Side-chain changes in a nanobody designed against ComFB

A helical lysine stands out at the modelled binding site on the bacterial competence protein ComFB: the starting nanobody (VHH, 118 residues) lays nonpolar side chains against it and offers it hydrogen bonds from the CDR3 backbone. All structures and binding effects described here are computed estimates, which only experiment could confirm.

Target sequence: MELYNYMEEVVYRYVDEVLKKFDNEVCKCEKCRLDIIALALNNLPPRYTVTEKGKLFTKVKEMESQYGVDIIREITKAIEVVSKKPRHDC

Starting nanobody sequence: QVQLQESGGGLVQAGGSLRLSCTTSGFTDYIILLSWFRQAPGEEREFVGRIMAHTGSTRYADSVKGRFTISRDNAKNTFYLQMNSLKTEDTAVYYCAAAVFGDDDPYWGQGTQVTVSS

This is the structural model for those sequences.
């Protein structure tokens, strides 16, 4: 039994897929990537649960099915914010 | 799982306007962005512009900036390319392409011909 935030699990996996669609439009360095993840997570409800390790991926897939479009939307918004005002020069 | 069809092409005089449509179907909620490309005979396909499907943010090639506008119908499933102040060099087949979450390759329409006469 461990504590998980399923929203972190999904956002980490989705951010790279969404970033690929921007090609060379945006900075994809690790600092910008982490800023995007943080901003997206701060605009999504956390999904904490206590579960067995073997059930984690089933729960994650259920989250993707239910909230996938919302998660993609918030990641896209975060990319646009970070790209216009990066916390470093890109 | 996403299908695209362009329409609205035709013959127009230089200085005129034309509006292209890209009708989308299938799992359209997973479209991340929609792009317009064009290809003149003997040339490589050229980026025209794109719209972010969820936010409406746009980006354009320098050659069309200020003359072309990409928009989305609020009724959804249709994207537009408004082309104003058309020039003979805008003559091409215009394609829409959708980048879809979960698929590595974009989906393409069949294209629509735009011909600008002097």
């Amino acid at each position: 039994m461990e504590l998980y935030n399923y929203m972190e699990e999904v956002v980490y996996r989705y951010v790279d897929e969404v970033l690929k669609k921007f090609d060379n439009e945006v900075c994809k360095c690790e600092k910008c990537r982490l800023d995007i993840i943080a901003l997206a997570l701060n605009n999504l409800p956390p999904r904490y649960t206590v579960t067995e390790k073997g059930k984690l991926f089933t729960k994650v897939k259920e989250m993707e099915s239910q909230y996938g479009v919302d998660i993609i939307r918030e990641i896209t918004k975060a990319i646009e914010v970070v790209s216009k005002k990066p916390r470093h020069d890109c | 799982q996403v299908q695209l069809q362009e329409s609205g092409g035709g013959l127009v005089q230089a200085g005129g306007s034309l509006r292209l449509s890209c009708t989308t179907s299938g799992f359209t909620d997973y479209i991340i962005l929609l792009s317009w490309f064009r290809q003149a005979p003997g040339e490589e396909r050229e980026f025209v512009g794109r719209i972010m499907a969820h936010t409406g943010s746009t980006r354009y090639a320098d050659s069309v900036k200020g003359r072309f506008t990409i928009s989305r119908d609020n009724a959804k499933n249709t994207f537009y390319l408004q082309m104003n102040s058309l020039k003979t060099e805008d003559t091409a087949v215009y394609y829409c392409a959708a980048a879809v979450f979960g698929d590595d390759d974009p989906y393409w329409g069949q294209g629509t011909q735009v011909t600008v006469s002097s």

Residues are numbered sequentially along each chain, not by an antibody scheme. The lysine, K21, shares its helix with target Y14, E17, V18 and F22, and E25 lies in the loop that follows. Another target helix presents V69, I72, R73, T76, K77 and E80. The binder's CDR1 touches both helices, its CDR2 extends from F22 and E25 to R73 and E80, and its CDR3 lies mainly along the K21 helix. Each trial alters the best design so far, called the parent, and is compared with it.

Trial 1. G102Y replaces a CDR3 glycine whose backbone hydrogen-bonds to target E17. The change is predicted to be beneficial and is carried forward. Y102 makes no consistent contact with the target, so the contacts do not explain the gain. One possibility is that replacing glycine restricts the flexibility of the loop.

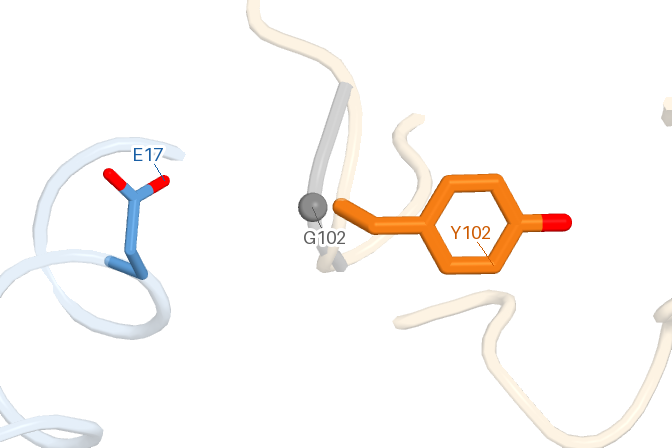
G102Y is shown with target E17, with the old residue in gray, the new side chain in orange and the target in blue. In every panel, a dashed line is a polar contact in that particular model; the text goes by what most predictions agree on, which may be fewer bonds.

Trial 2. T55K puts lysine in place of a CDR2 threonine that rests against target K77 and E80 and hydrogen-bonds to E80. The variant comes out far behind in the prediction and is discarded. It cannot be placed reliably on the target. Although lysine could in principle pair with E80, a long, flexible cation beside K77 is probably a poor substitute for a compact hydroxyl-bearing residue.

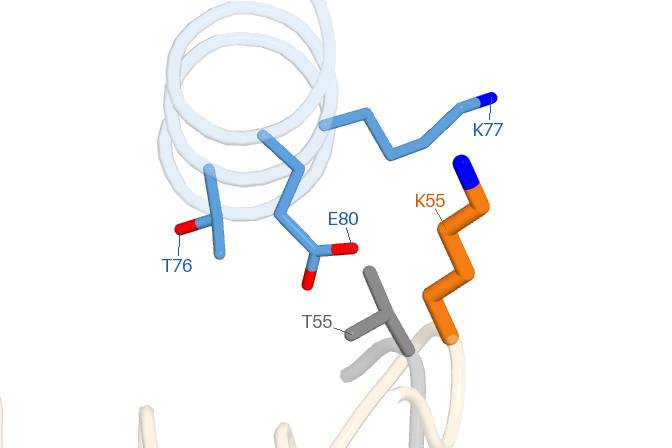
T55K is shown with target T76, K77 and E80.

Trial 3. H54F alters the adjacent CDR2 histidine, which contacts target R73. By the model, this variant is more likely to bind, and it becomes the parent. F54 keeps the R73 contact and also reaches target V69 and I72. A wholly nonpolar ring probably suits this aliphatic patch better than a polar imidazole does.

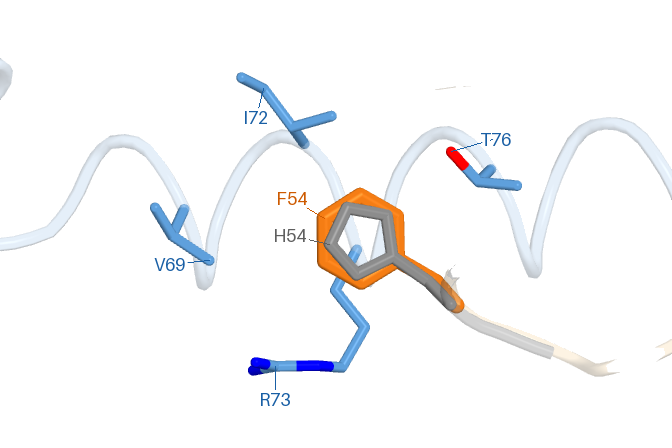
H54F is shown with target V69, I72, R73 and T76.

Trial 4. F101Y adds a hydroxyl to the CDR3 phenylalanine that sits among target Y14, E17, V18 and I72. This is expected to hurt greatly, and F101 stays. Y101 touches the same residues and adds a backbone hydrogen bond to target K21, while binder I32 gains target I72 and binder L33 loses K21. These contacts do not account for so large a penalty. The hydroxyl may be costly to accommodate in a largely nonpolar space between the helices.

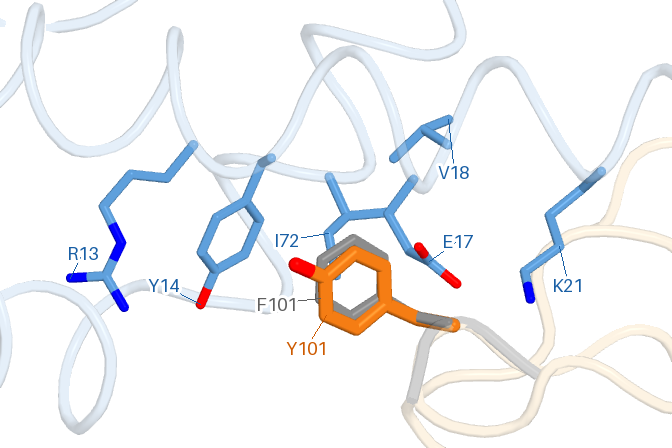
F101Y is shown with target R13, Y14, E17, V18, K21 and I72.

Trial 5. F101E exchanges the same ring, which spans both target helices, for an acidic side chain. The change is predicted to be strongly deleterious and is dropped. No dependable bound arrangement emerges. Glutamate would remove the aromatic surface and bring negative charge near target E17, and either effect could contribute.

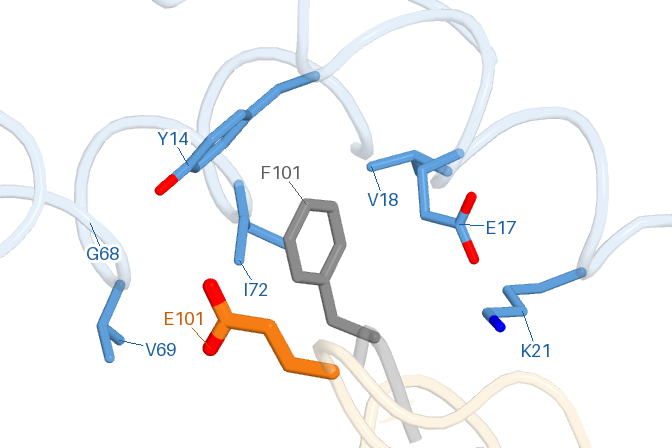
F101E is laid onto the parent's pose, with target residues including Y14, E17, V18 and I72.

Trial 6. F54E introduces glutamate where the CDR2 phenylalanine lies against target V69, I72 and R73. The variant is much less likely to bind, by the model, so F54 is retained. E54 forms a salt bridge with R73 but gives up V69 and I72, and a hydrogen bond between binder S57 and target E80 also disappears. The new charge pair apparently cannot repay the loss of nonpolar packing.

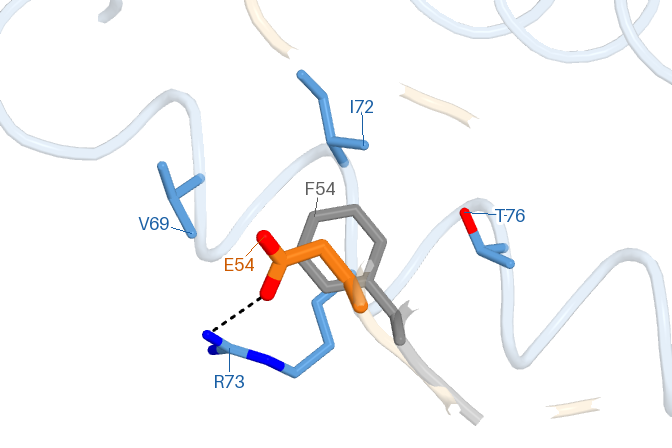
F54E is shown with target V69, I72, R73 and T76.

Trial 7. T55L substitutes leucine for the threonine that touches target K77 and hydrogen-bonds to E80. It comes out behind in the prediction, and the parent stands. L55 still meets both residues but cannot form the hydrogen bond. Neighboring binder F54 also trades target V69 and I72 for T76 and K77, which suggests that the larger residue both removes a polar interaction and shifts the loop.

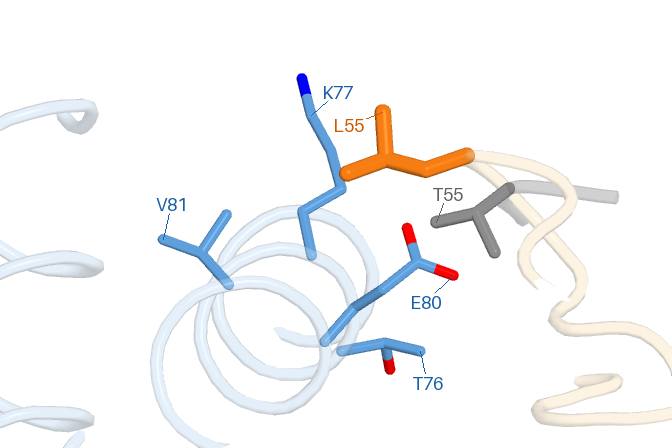
T55L is shown with target T76, K77, E80 and V81.

Trial 8. V100Q changes a CDR3 valine that engages target K21 through a backbone hydrogen bond. The change is expected to hurt and is not kept. The backbone bond persists, and binder Y30, I32 and T55 gain contacts with target G68, I72 and T76, respectively, while binder A99 loses K21. The cause is unclear from the contacts, though the branched valine may help to shape CDR3.

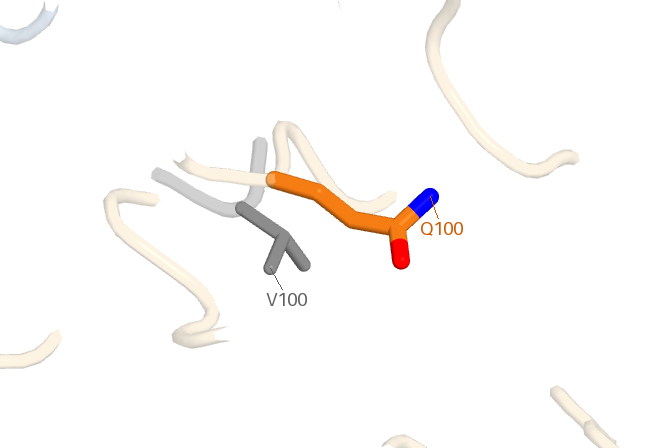
V100Q is shown, with no target residue near enough to draw.

Trial 9. V100A shortens the same valine, whose link to target K21 involves only its main chain. The model makes this variant less likely to bind, and V100 remains. A100 preserves the hydrogen bond, and binder T55 gains target T76. Since both a longer polar residue and a smaller nonpolar one fall behind with that bond intact, valine plausibly acts through loop conformation.

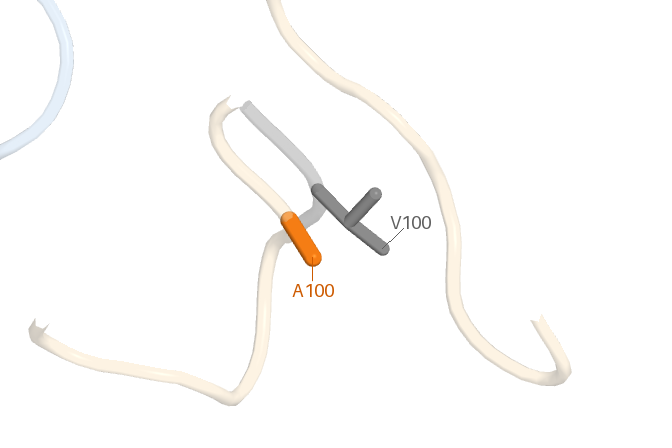
V100A is shown, with no target residue within drawing distance.

Trial 10. R50G removes the CDR2 arginine side chain that forms a salt bridge with target E25. The predicted effect is severely deleterious, and the parent is unchanged. The model finds no trustworthy placement for the variant. Loss of the charge pair is a likely cause, perhaps compounded by the looser backbone of glycine.

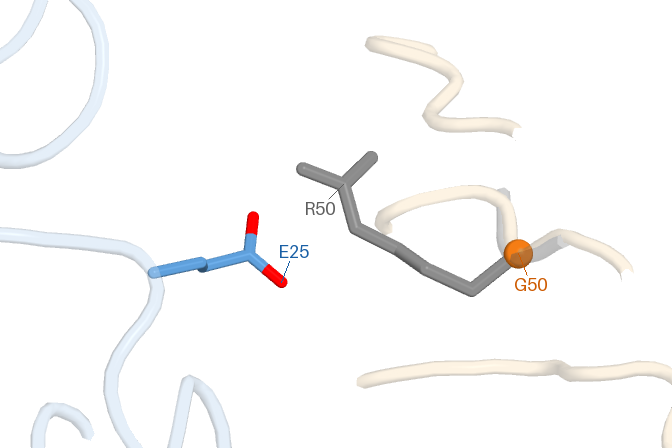
R50G is laid onto the parent's pose, with target E25.

Trial 11. F101K places lysine at the CDR3 position that contacts target Y14, E17, V18 and I72. The variant falls far behind in the prediction and is set aside. Its position on the target is uncertain. A charge complementary to E17 does not rescue the substitution, which suggests that this site chiefly needs the nonpolar ring.

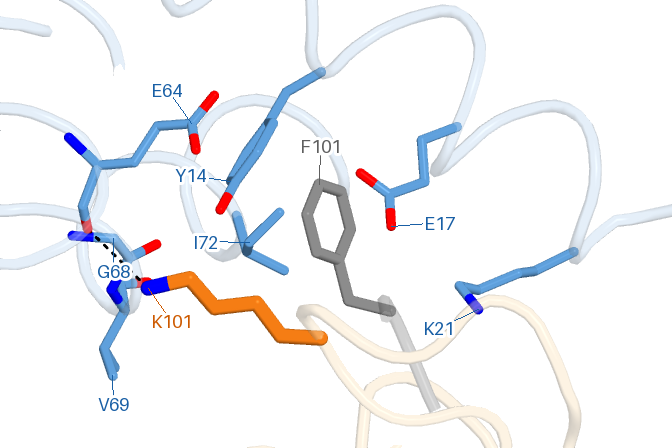
F101K is shown with target residues including Y14, E17, K21 and I72.

Trial 12. T55N offers an amide in place of the threonine that lies on target K77 and E80 and hydrogen-bonds to the latter. It is expected to hurt substantially, so T55 is kept. N55 still hydrogen-bonds to E80 but loses the packing against both residues. Binder F54 leaves target V69 and I72 for T76, and binder I32 gains target V18 and I72. Together with the lysine and leucine variants, this implies that the compact shape of threonine matters as well as its hydrogen bond.

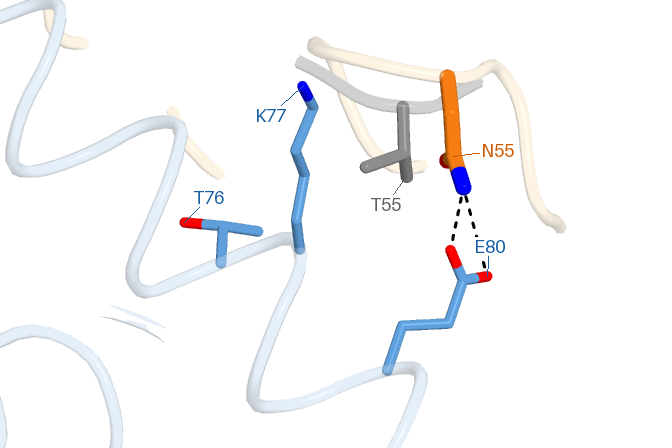
T55N is shown with target T76, K77 and E80.

Trial 13. A99L enlarges a CDR3 alanine that touches target K21. The change is predicted to be neutral, and the parent keeps alanine. L99 meets the same lysine and nothing new, so the position seems to have room for extra bulk without rewarding it.

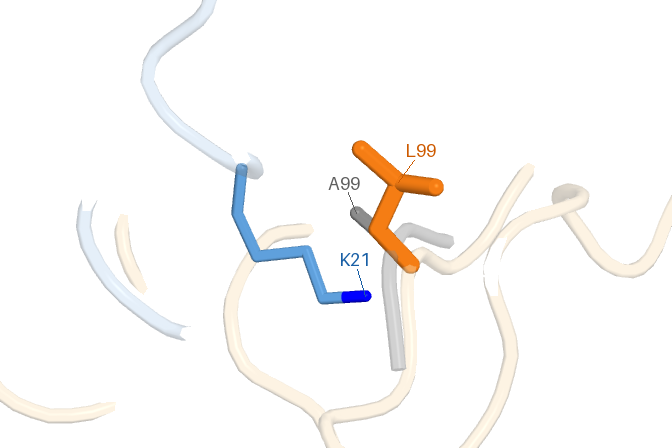
A99L is shown with target K21.

Trial 14. D103Y replaces a CDR3 aspartate whose backbone hydrogen-bonds to target K21. By the model, the variant is less likely to bind, and it is not adopted. Y103 retains that bond, and binder Y30, I32 and T55 pick up target G68, I72 and T76, respectively. The contacts leave the decline unexplained. Aspartate may support the loop's turn or provide a longer-range attraction to the nearby target lysines.

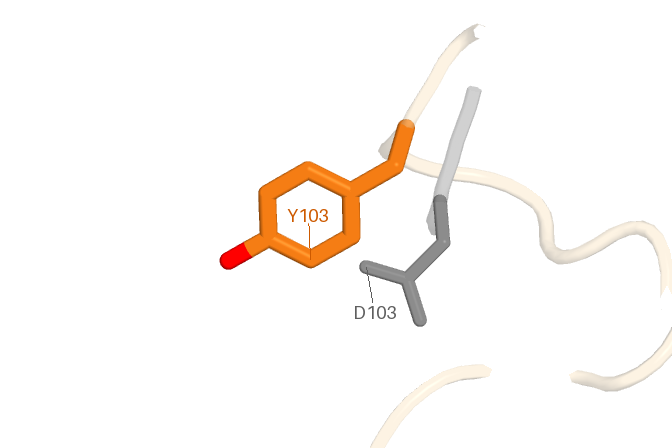
D103Y is shown, with no target residue close enough to include.

Trial 15. M52V puts a shorter, branched residue in place of the CDR2 methionine that rests on target F22. The variant comes out ahead in the prediction and becomes the parent. V52 maintains the F22 contact and binder F54 adds target T76, although binder S57 loses its hydrogen bond to target E80. Valine may cover F22 with less flexibility to surrender, while letting the nearby ring settle against its helix.

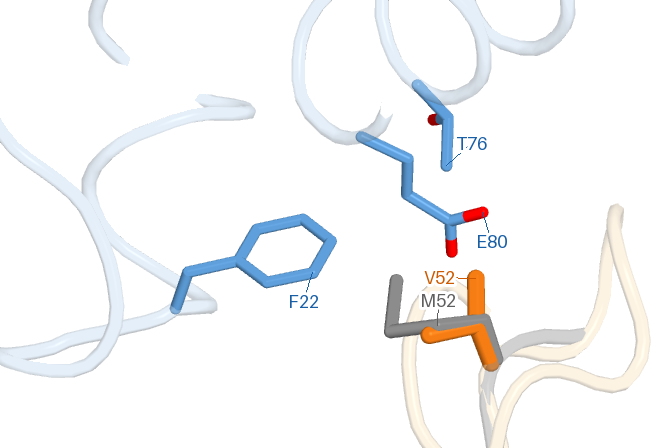
M52V is shown with target F22, T76 and E80.

Trial 16. R50Y swaps the arginine paired with target E25 for tyrosine. The change is predicted to be deleterious, and R50 is retained. Y50 only grazes target F22 and D23. Binder S57 regains its hydrogen bond to target E80, and binder R59 forms a salt bridge with D23, but these apparently do not compensate. Both replacements of R50 point to the value of its pairing with E25.

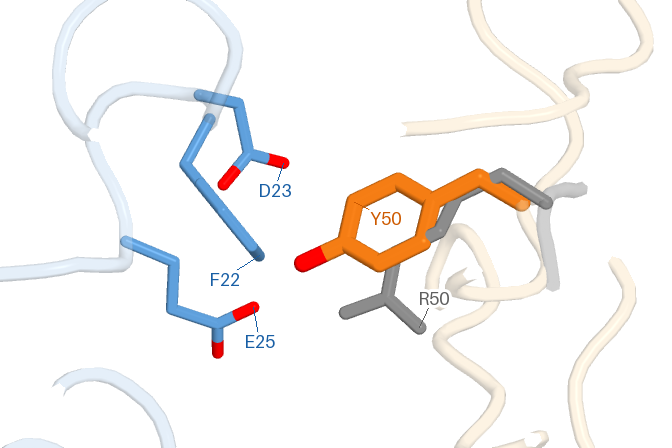
R50Y is shown with target F22, D23 and E25.

Trial 17. F101N sets a small, uncharged amide where phenylalanine meets target Y14, E17, V18 and I72. The model rates the variant far less likely to bind, and it is rejected. No well-defined complex is obtained. Asparagine is probably too short and too polar to fill this space, consistent with the other replacements here, all of which add polarity.

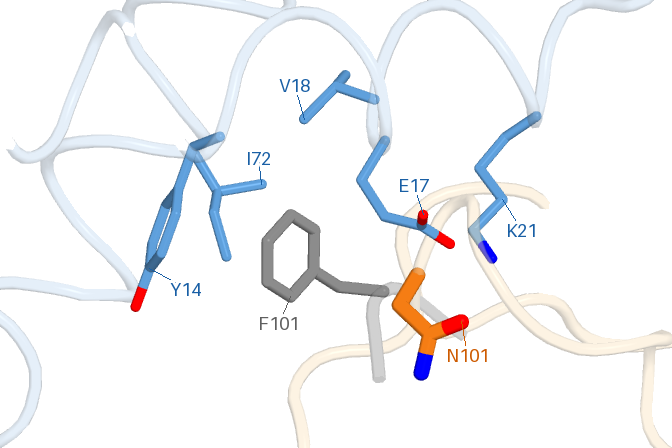
F101N is laid onto the parent's pose, with target Y14, E17, V18, K21 and I72.

The best design overall is that of trial 15, which carries G102Y, H54F and M52V. It comes out far ahead of the starting nanobody in the prediction, and its interface is modelled with confidence.

Final nanobody sequence: QVQLQESGGGLVQAGGSLRLSCTTSGFTDYIILLSWFRQAPGEEREFVGRIVAFTGSTRYADSVKGRFTISRDNAKNTFYLQMNSLKTEDTAVYYCAAAVFYDDDPYWGQGTQVTVSS

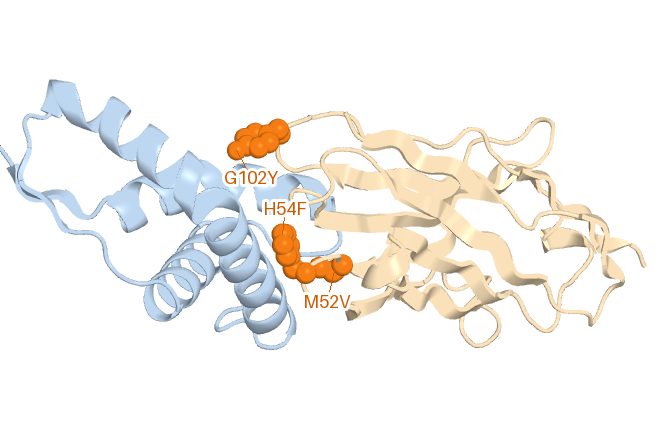
The final complex is shown with the target in pale blue, the binder in pale orange and the side chains that differ from the start as orange spheres.

Against this face of ComFB, the predictions favor nonpolar packing across both helices, flanked by specific polar interactions. Binder position 101 calls for phenylalanine against target Y14, E17, V18 and I72, where even tyrosine is heavily penalized. Phenylalanine is also preferred at binder position 54, covering target V69, I72, R73 and T76, and valine is preferred to methionine at position 52, against target F22. On the flanks, the model favors binder R50 for its salt bridge to target E25, and binder T55 for combining a close fit with a hydrogen bond to target E80.

Around target K21, the predictions favor keeping binder V100 and D103, although their hydrogen bonds come from the backbone. Tyrosine is preferred to glycine at position 102 without any evident contact, and position 99 accepts alanine or leucine. The changes to avoid, by the model, are polar or charged replacements for either phenylalanine, even where a salt bridge is on offer, larger residues at position 55, and removal of the arginine at position 50.